A binder for this site on the RES domain-containing protein from Dyadobacter had to reconcile two kinds of chemistry. Nonpolar side chains, which favor burial, lay among acidic and basic ones, which are costly to remove from water without a partner. All structures and effects on binding described here were computed, and none was measured.

Target sequence: MELFRISRVEYQDDLTGIGAFRHGGRWNSPGHHMLYTASHRSLAMLEVLVHLNKSVPPPEYVIVVLYVPDSMATSTVPYMIQDWQGEQQWTKDMGDEWAKGKTSLLCRVPSIIVKSEYNFLINPAHENASSIQVVGKEPFEFDLRLFTSPLKK

Starting binder, a 69-residue minibinder: MKLEDFFPEEFRGGAETPEEALFYLALSILRVAPNIEEEAKNFYRLFVELGMPEETARAYIEELREELQ

Structure prediction before any mutation:
Amino acid sequence: MELFRISRVEYQDDLTGIGAFRHGGRWNSPGHHMLYTASHRSLAMLEVLVHLNKSVPPPEYVIVVLYVPDSMATSTVPYMIQDWQGEQQWTKDMGDEWAKGKTSLLCRVPSIIVKSEYNFLINPAHENASSIQVVGKEPFEFDLRLFTSPLKK
Amino acid sequence: MKLEDFFPEEFRGGAETPEEALFYLALSILRVAPNIEEEAKNFYRLFVELGMPEETARAYIEELREELQ
Repeated sequence: MELFRISRVEYQDDLTGIGAFRHGGRWNSPGHHMLYTASHRSLAMLEVLVHLNKSVPPPEYVIVVLYVPDSMATSTVPYMIQDWQGEQQWTKDMGDEWAKGKTSLLCRVPSIIVKSEYNFLINPAHENASSIQVVGKEPFEFDLRLFTSPLKK
Repeated sequence: MKLEDFFPEEFRGGAETPEEALFYLALSILRVAPNIEEEAKNFYRLFVELGMPEETARAYIEELREELQ
């Protein structure tokens, strides 16, 4: 299957999950390598947008298209608690436990943004992590109309 | 999350509405996507999920196709 990650151009080759290791993420505490991907380019775009500094023009981005063999095991979150979107420690604990267990290369997690869609966590420390292939890099820029006022001052 | 959460007034740039801002965002991806029709279907679902009325979503998807000619 194909998975999508949007990153700044300078980080387009990073498959180590070092950013998540340093800073944590929704599904991991600092100290765990984790690569965050989306099931669609559209979802990946919204994931970037929620973290964008809206006060400055955005940098150049790349859609990194990853291929993961369909034979790779994919875990799911075993249960969902009520209002899990606001329970950040719970989501971090679930991702941390999965990553430490190394039972699968992928974990399918629900999207907080689009309820009918999923994000996929990739464990770079899993023995099958070398099976992930970069099959596309699609450089793009945000449409300038998102950052250009129609009214001149 | 709803459409207004992504496009508060200060983040709309040249867009007058959150819907128009989302349309410009979708254009950014569709210009580089290898399969425009597949990505348009993905964006249609996303538009509706974020609260865009279906008739409005269809009109924007049609405008995306026209602009990408």

The binder presented an N-terminal loop and three helices. Each candidate was compared with the working design, the best obtained up to that point, and substitutions always refer to the binder.

## Candidate 1: F6P and E67A

Carrying F6P and E67A, the binder was predicted to bind far more weakly than the working design. Its loop residue F6 had rested against target L49, V50 and I113, whereas proline only grazed the surface. In helix 3, alanine gave up the salt bridge to target R145. Either loss could have contributed, and the starting sequence was retained.

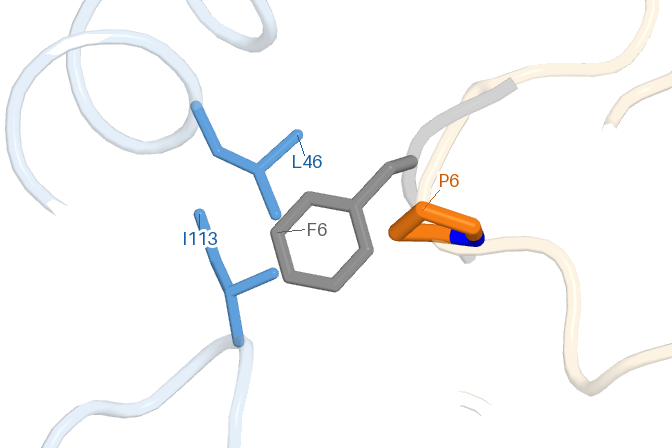
F6P near target L46 and I113, with the old binder laid onto the new pose; in the close-ups, old side chains are gray, new ones orange and target residues blue. Each close-up shows one of several predicted models, with close polar atoms joined by dashes; the text follows the consensus of the predictions, so the two can differ.

## Candidate 2: E39Y

Relative to the working design, E39Y was predicted to bind worse. In helix 2, glutamate had formed a salt bridge with target R41. Tyrosine stayed against that arginine and hydrogen-bonded to it and to target E138, but these neutral interactions apparently did not compensate for the lost charge pair. The substitution was dropped.

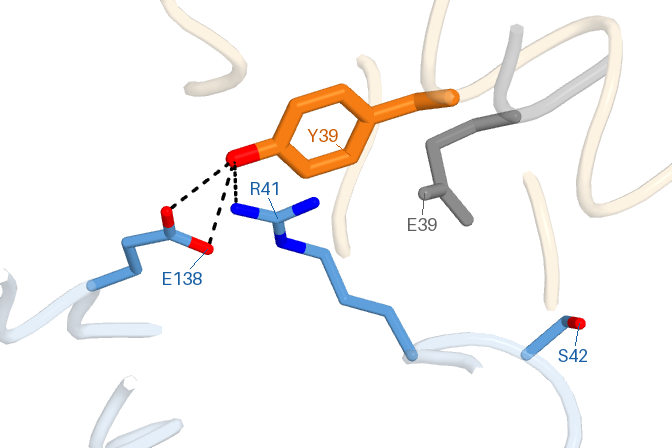
E39Y with target R41, S42 and E138.

## Candidate 3: F7I and F11E

When F7I and F11E were introduced, the modelled complex was weaker. The binder's loop phenylalanines had lain against target L49 and K54, respectively. The shorter I7 found no stable partner, and E11 scarcely reached K54 despite its complementary charge. Lost aromatic packing was a plausible cause, and the pair was discarded.

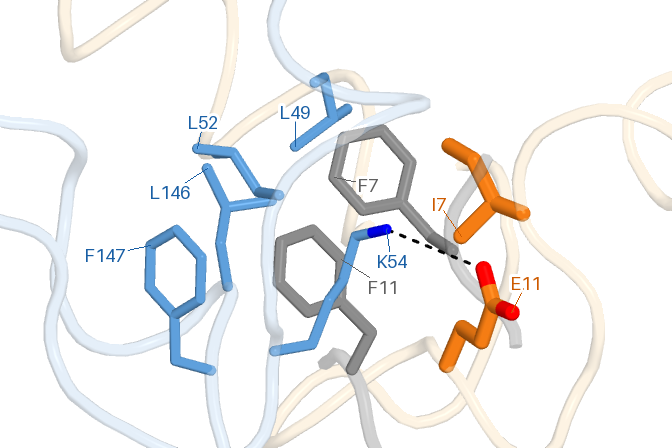
F7I and F11E near target L49, L52, K54, L146 and F147.

## Candidate 4: E49D

The binder was altered by E49D, and its predicted grip on the target stayed about the same. The shorter acid in helix 2 remained against target V114 but lost the hydrogen bond to the backbone of target K115, suggesting that this bond contributed little. E49 was kept.

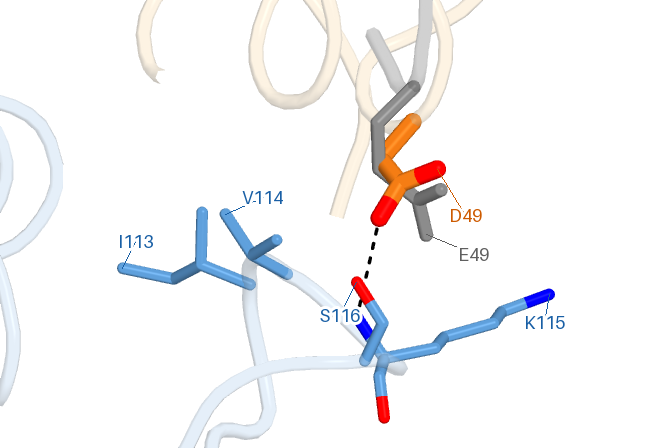
E49D beside target I113, V114, K115 and S116.

## Candidate 5: Y24D and R31E

Computed affinity following Y24D and R31E turned out lower. In helix 1, Y24 had covered target D143, R145 and L146, while R31 had paired with D143. Neither new acid held a lasting contact, and binder S28 lost its hold on target F142 and the D143 backbone. Removing the ring and placing negative charge near D143 may both have hurt. Neither change was adopted.

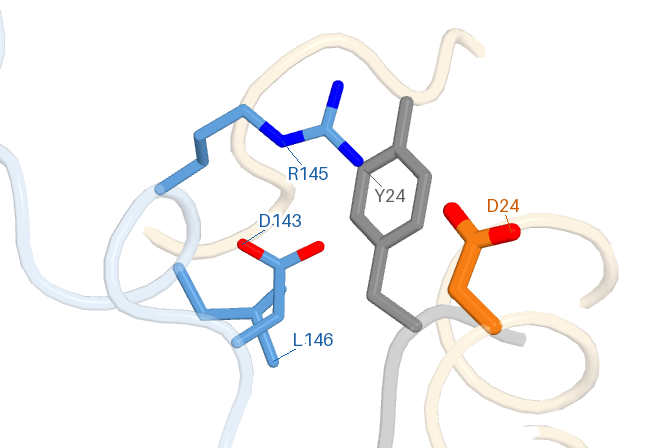
Y24D with target D143, R145 and L146.

## Candidate 6: E49M and E67L

With E49M and E67L, the binder was expected to be weaker than the working design. Methionine spread across target V114, S116 and E117 without the former backbone hydrogen bond, and leucine abandoned the salt bridge to target R145. Since E49D had shed the same hydrogen bond harmlessly, suspicion fell on the lost salt bridge or on a nonpolar chain in polar surroundings. Both were rejected.

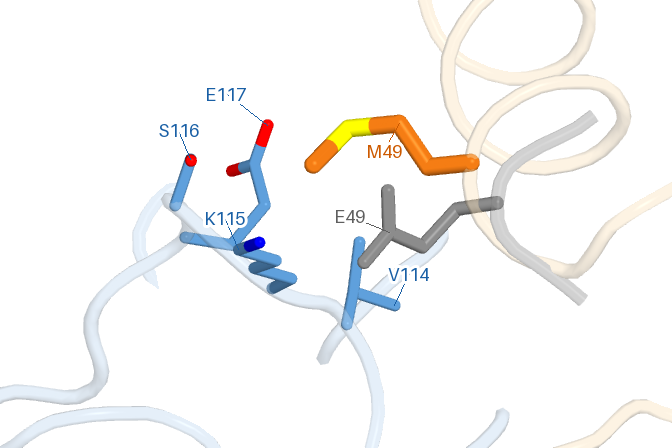
E49M along target V114, K115, S116 and E117.

## Candidate 7: N42Y and L46I

Against the working design, N42Y with L46I was expected to bind worse. In helix 2, Y42 kept asparagine's contact with target H40, reached S42 and hydrogen-bonded to E117. Binder residue 46, however, moved from target S42 and L46 to V114. The bulky tyrosine may have disturbed the seating of the helix, and the pair was set aside.

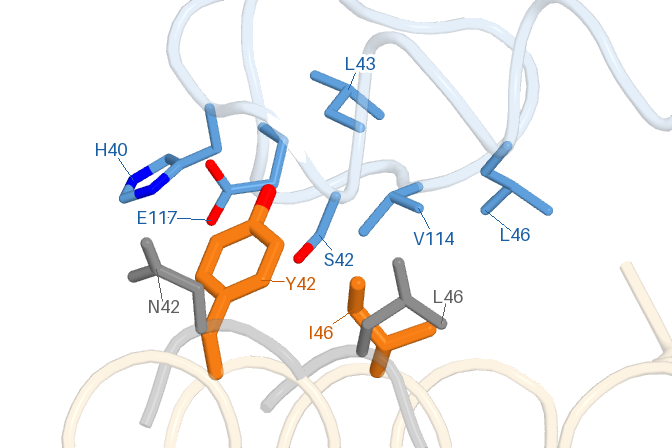
N42Y and L46I among target H40, S42, L43, L46, V114 and E117.

## Candidate 8: R31V and E49D

Introducing R31V and E49D left the modelled complex about as tight as before. Valine forfeited the salt bridge to target D143 but also removed a positive charge from beside target R145, effects that may have offset each other. D49 hydrogen-bonded to target S116, though close to the like-charged E117. Binder R31 thus appeared dispensable, but the working design stood.

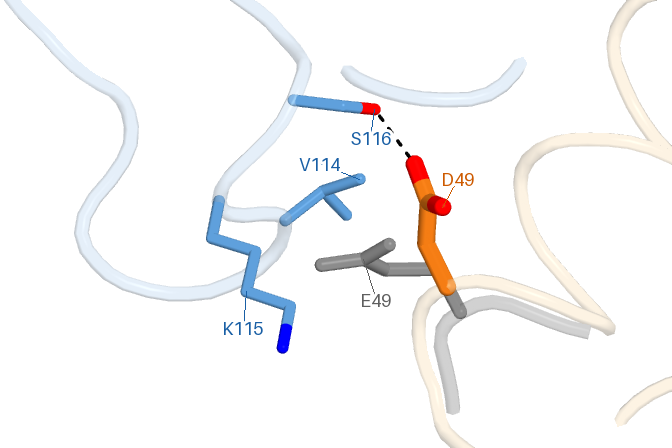
E49D beside target V114, K115 and S116.

## Candidate 9: N42D and R45H

Helix 2 was altered by N42D and R45H, leaving the computed grip essentially as it was. Aspartate added a hydrogen bond to target H40, which asparagine had simply leaned on. Histidine exchanged the salt bridge with target E117 for packing against it and a hydrogen bond to target S116. This polar patch seemed to accept alternative partners, and neither was carried forward.

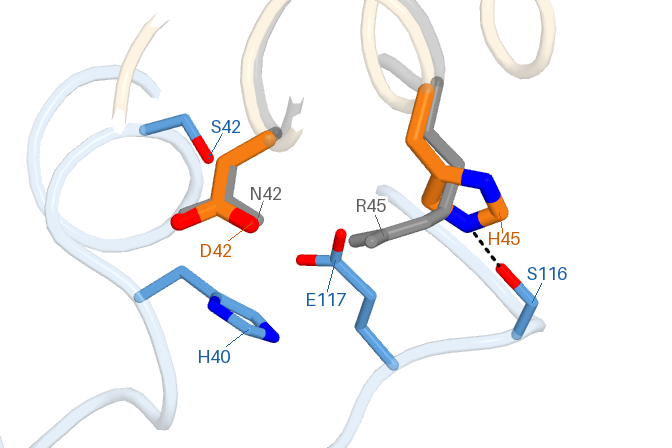
N42D and R45H with target H40, S42, S116 and E117.

## Candidate 10: L50K and E67D

Predicted affinity after L50K and E67D was far lower. Binder L50 had sat at the edge of target L46 and I113, and E67 had paired with target R145. The candidate could not be placed reliably on the target, so its contacts were unknown. A charge beside nonpolar residues and a shortened acid were both possible liabilities, and both were discarded.

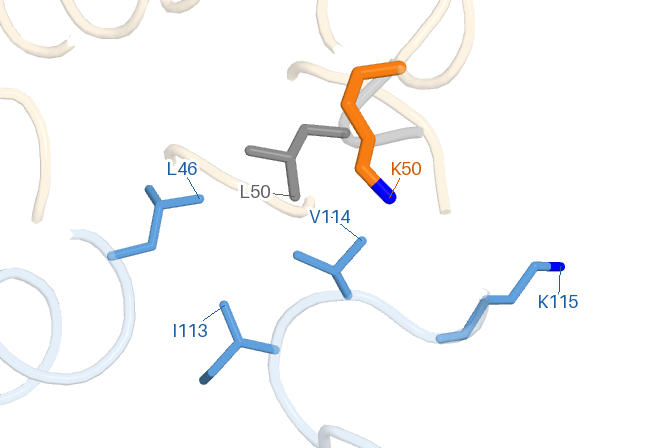
L50K near target L46, I113, V114 and K115.

## Candidate 11: G14N and L46I

Bearing G14N and L46I, the binder was predicted to bind about as well as the working design. Loop residue N14 kept glycine's backbone hydrogen bond to target R145 and lay against that residue, but lost the bond to T148. I46 retained target S42 and L46 and added V114. Its tolerance here pointed toward N42Y as the difficulty in candidate 7. The working design was unchanged.

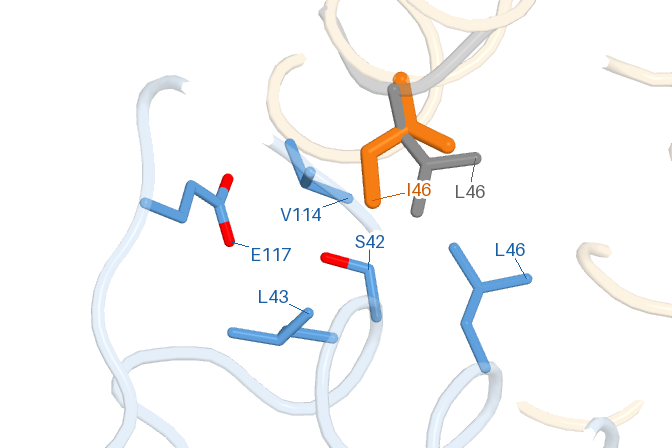
L46I with target S42, L43, L46, V114 and E117.

## Candidate 12: I29S

Relative to the working design, I29S was predicted to bind better. In helix 1, isoleucine had touched target R41, M45, I63 and F140, whereas serine met only M45. The lost packing did not itself explain the gain, but a smaller residue may have let the binder settle differently: its F7 and L25 reached target L46, and its A15 formed a backbone hydrogen bond with target R145, while some other contacts lapsed. I29S entered the working design.

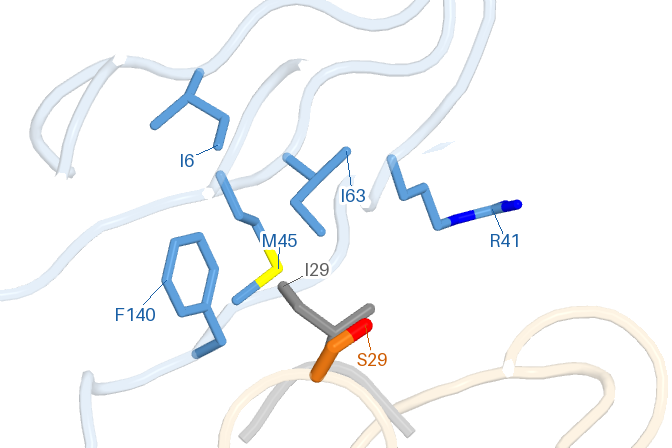
I29S with target I6, R41, M45, I63 and F140.

## Candidate 13: G14E and E16K

When G14E and E16K were introduced, the complex was predicted to be about equally tight. E14 preserved the backbone hydrogen bond to target R145 and laid its side chain against it, without forming a salt bridge. Loop position 16 stayed clear of the target with either charge, and binder A15 lost its backbone bond. The pair was not retained.

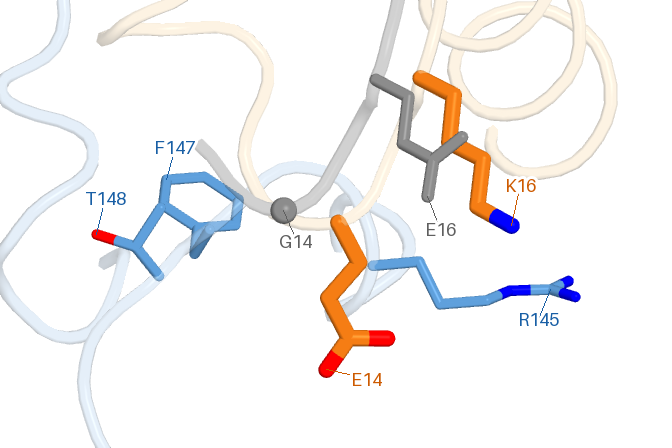
G14E and E16K near target R145, F147 and T148.

## Candidate 14: Y24F and E49P

The binder received Y24F and E49P, and its modelled grip loosened greatly. F24 preserved the tyrosine's contacts with target D143, R145 and L146. P49 lost the packing against target V114 and the hydrogen bonds to K115 and S116. Proline, lacking an amide hydrogen, may have distorted helix 2 and was the likelier cause, although it was not tested alone. Both were dropped.

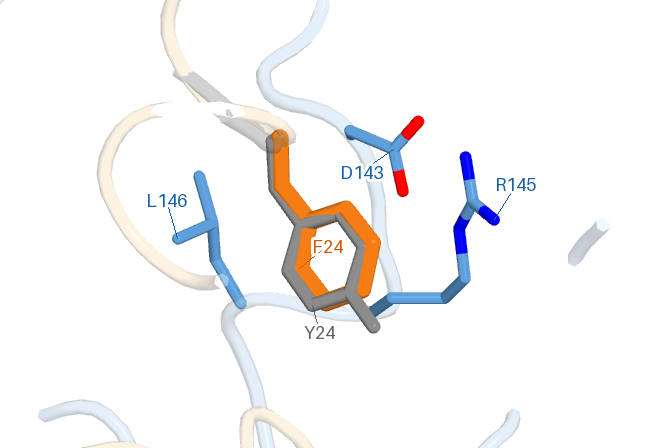
Y24F against target D143, R145 and L146.

## Candidate 15: F6I and L50F

Expected affinity following F6I and L50F turned out higher. Binder I6 kept target I113 but released V50, while F50 traded leucine's packing against I113 for light contact with target L46, I113 and V114. Binder M1 also came to rest on I113. The nonpolar residues may have fitted together better around this patch, though the contacts credited neither substitution clearly. Both joined the working design.

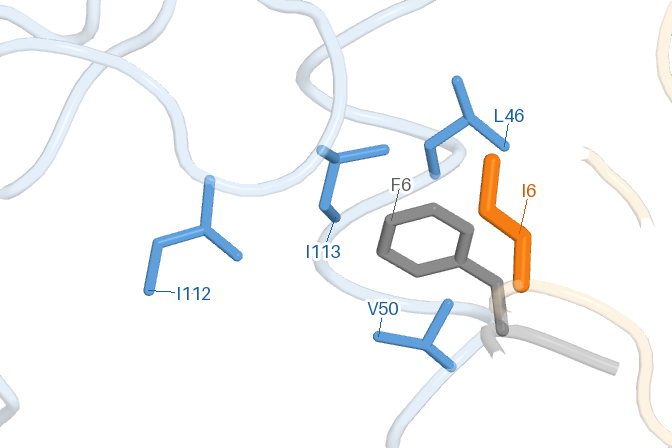
F6I near target L46, V50, I112 and I113.

## Candidate 16: G14W and N42S

Carrying G14W and N42S, the binder was predicted to be far weaker. Tryptophan lay against target L49 and K54, and the backbone hydrogen bond to target R145 disappeared. Binder S42 reproduced asparagine's hydrogen bond to target S42. Since asparagine and glutamate at position 14 had preserved the backbone bond, the large indole had probably displaced the loop. The candidate was rejected.

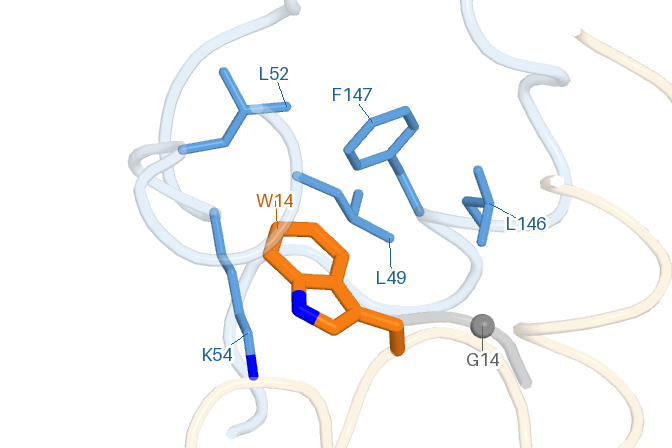
G14W near target L49, L52, K54, L146 and F147, with the old binder laid onto the new pose.

## Candidate 17: S28P and R31A

Compared with the working design, S28P with R31A was expected to bind far worse. Binder S28 had nestled against target F142 and hydrogen-bonded to the D143 backbone, whereas proline only skimmed this region. Alanine lost the salt bridge to target D143, but R31V had done so without evident cost. The missing hydroxyl and a distorted helix 1 were therefore the likelier causes, and neither change was kept.

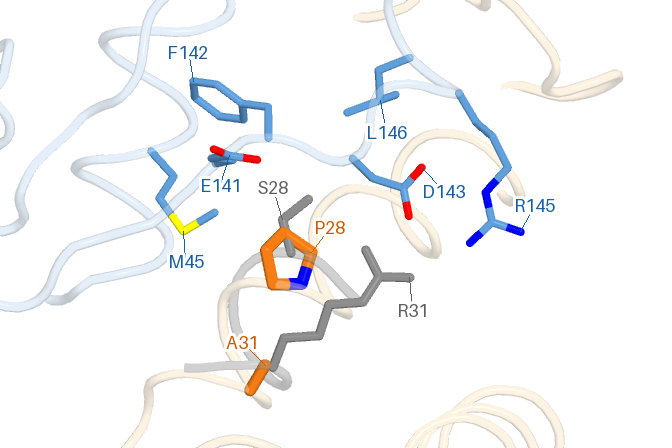
S28P and R31A near target M45, E141, F142, D143, R145 and L146.

## Candidate 18: F11E and G14E

With F11E and G14E introduced, the modelled complex was tighter. Binder F11 had by now only brushed target K54, and E11 formed a salt bridge with it. E14 kept the backbone bond to target R145 and added a salt bridge to K152. Neither acid had formed these bridges in its earlier pairing, so the benefit seemed to depend on context and could not be assigned to one. Both were carried forward.

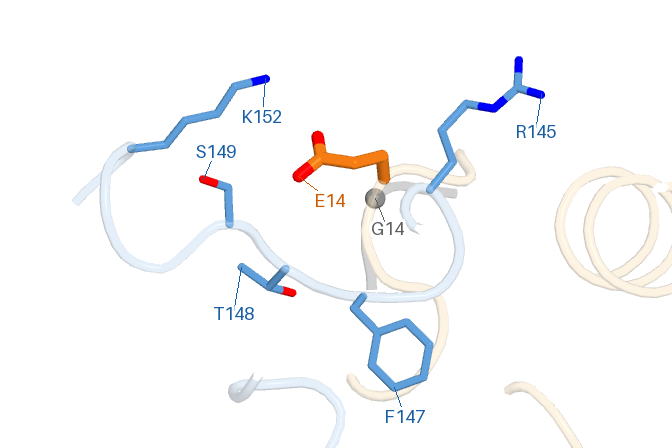
G14E with target R145, F147, T148, S149 and K152.

## What the predictions favored

Candidate 18 was the best design overall. It combined F6I, F11E, G14E, I29S and L50F, had a confidently modelled interface, and was predicted to bind far better than the starting sequence.

Final binder: MKLEDIFPEEERGEAETPEEALFYLALSSLRVAPNIEEEAKNFYRLFVEFGMPEETARAYIEELREELQ

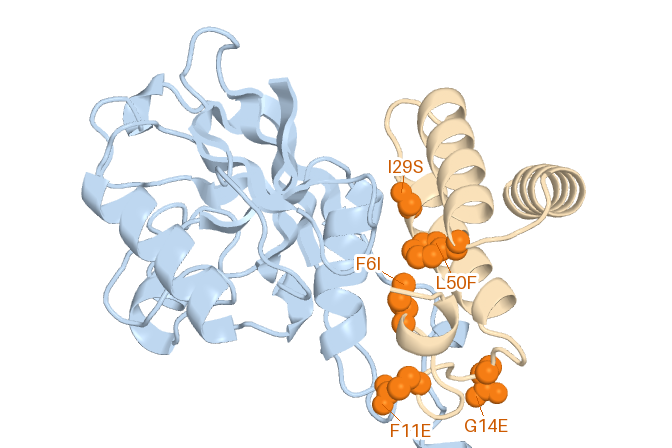
The final complex, with the target pale blue, the binder pale orange and side chains that differ from the start shown as orange spheres.

The predictions favored nonpolar side chains at binder positions 6, 7, 46 and 50, facing target L46, L49, I113 and V114. Along helix 1, they favored an aromatic ring at 24 against target D143, R145 and L146, serine at 28 to bond with the D143 backbone, and serine over isoleucine at 29. Binder L25 and V32 supplied further packing against target M45, F142 and F140, but were never varied.

Glutamates at binder positions 11 and 14 were favored together, opposite target K54 and K152. Glutamate was also preferred to tyrosine at 39, near target R41, and every candidate that replaced binder E67, the partner of target R145, fared worse, although always with a second substitution. Positions 31, 45 and 49 tolerated some change. The features to avoid, inferred mostly from paired substitutions, were proline at binder positions 6, 28 or 49, bulky aromatics at 14 or 42, an acid at 24, and lysine at 50 beside the target's nonpolar patch.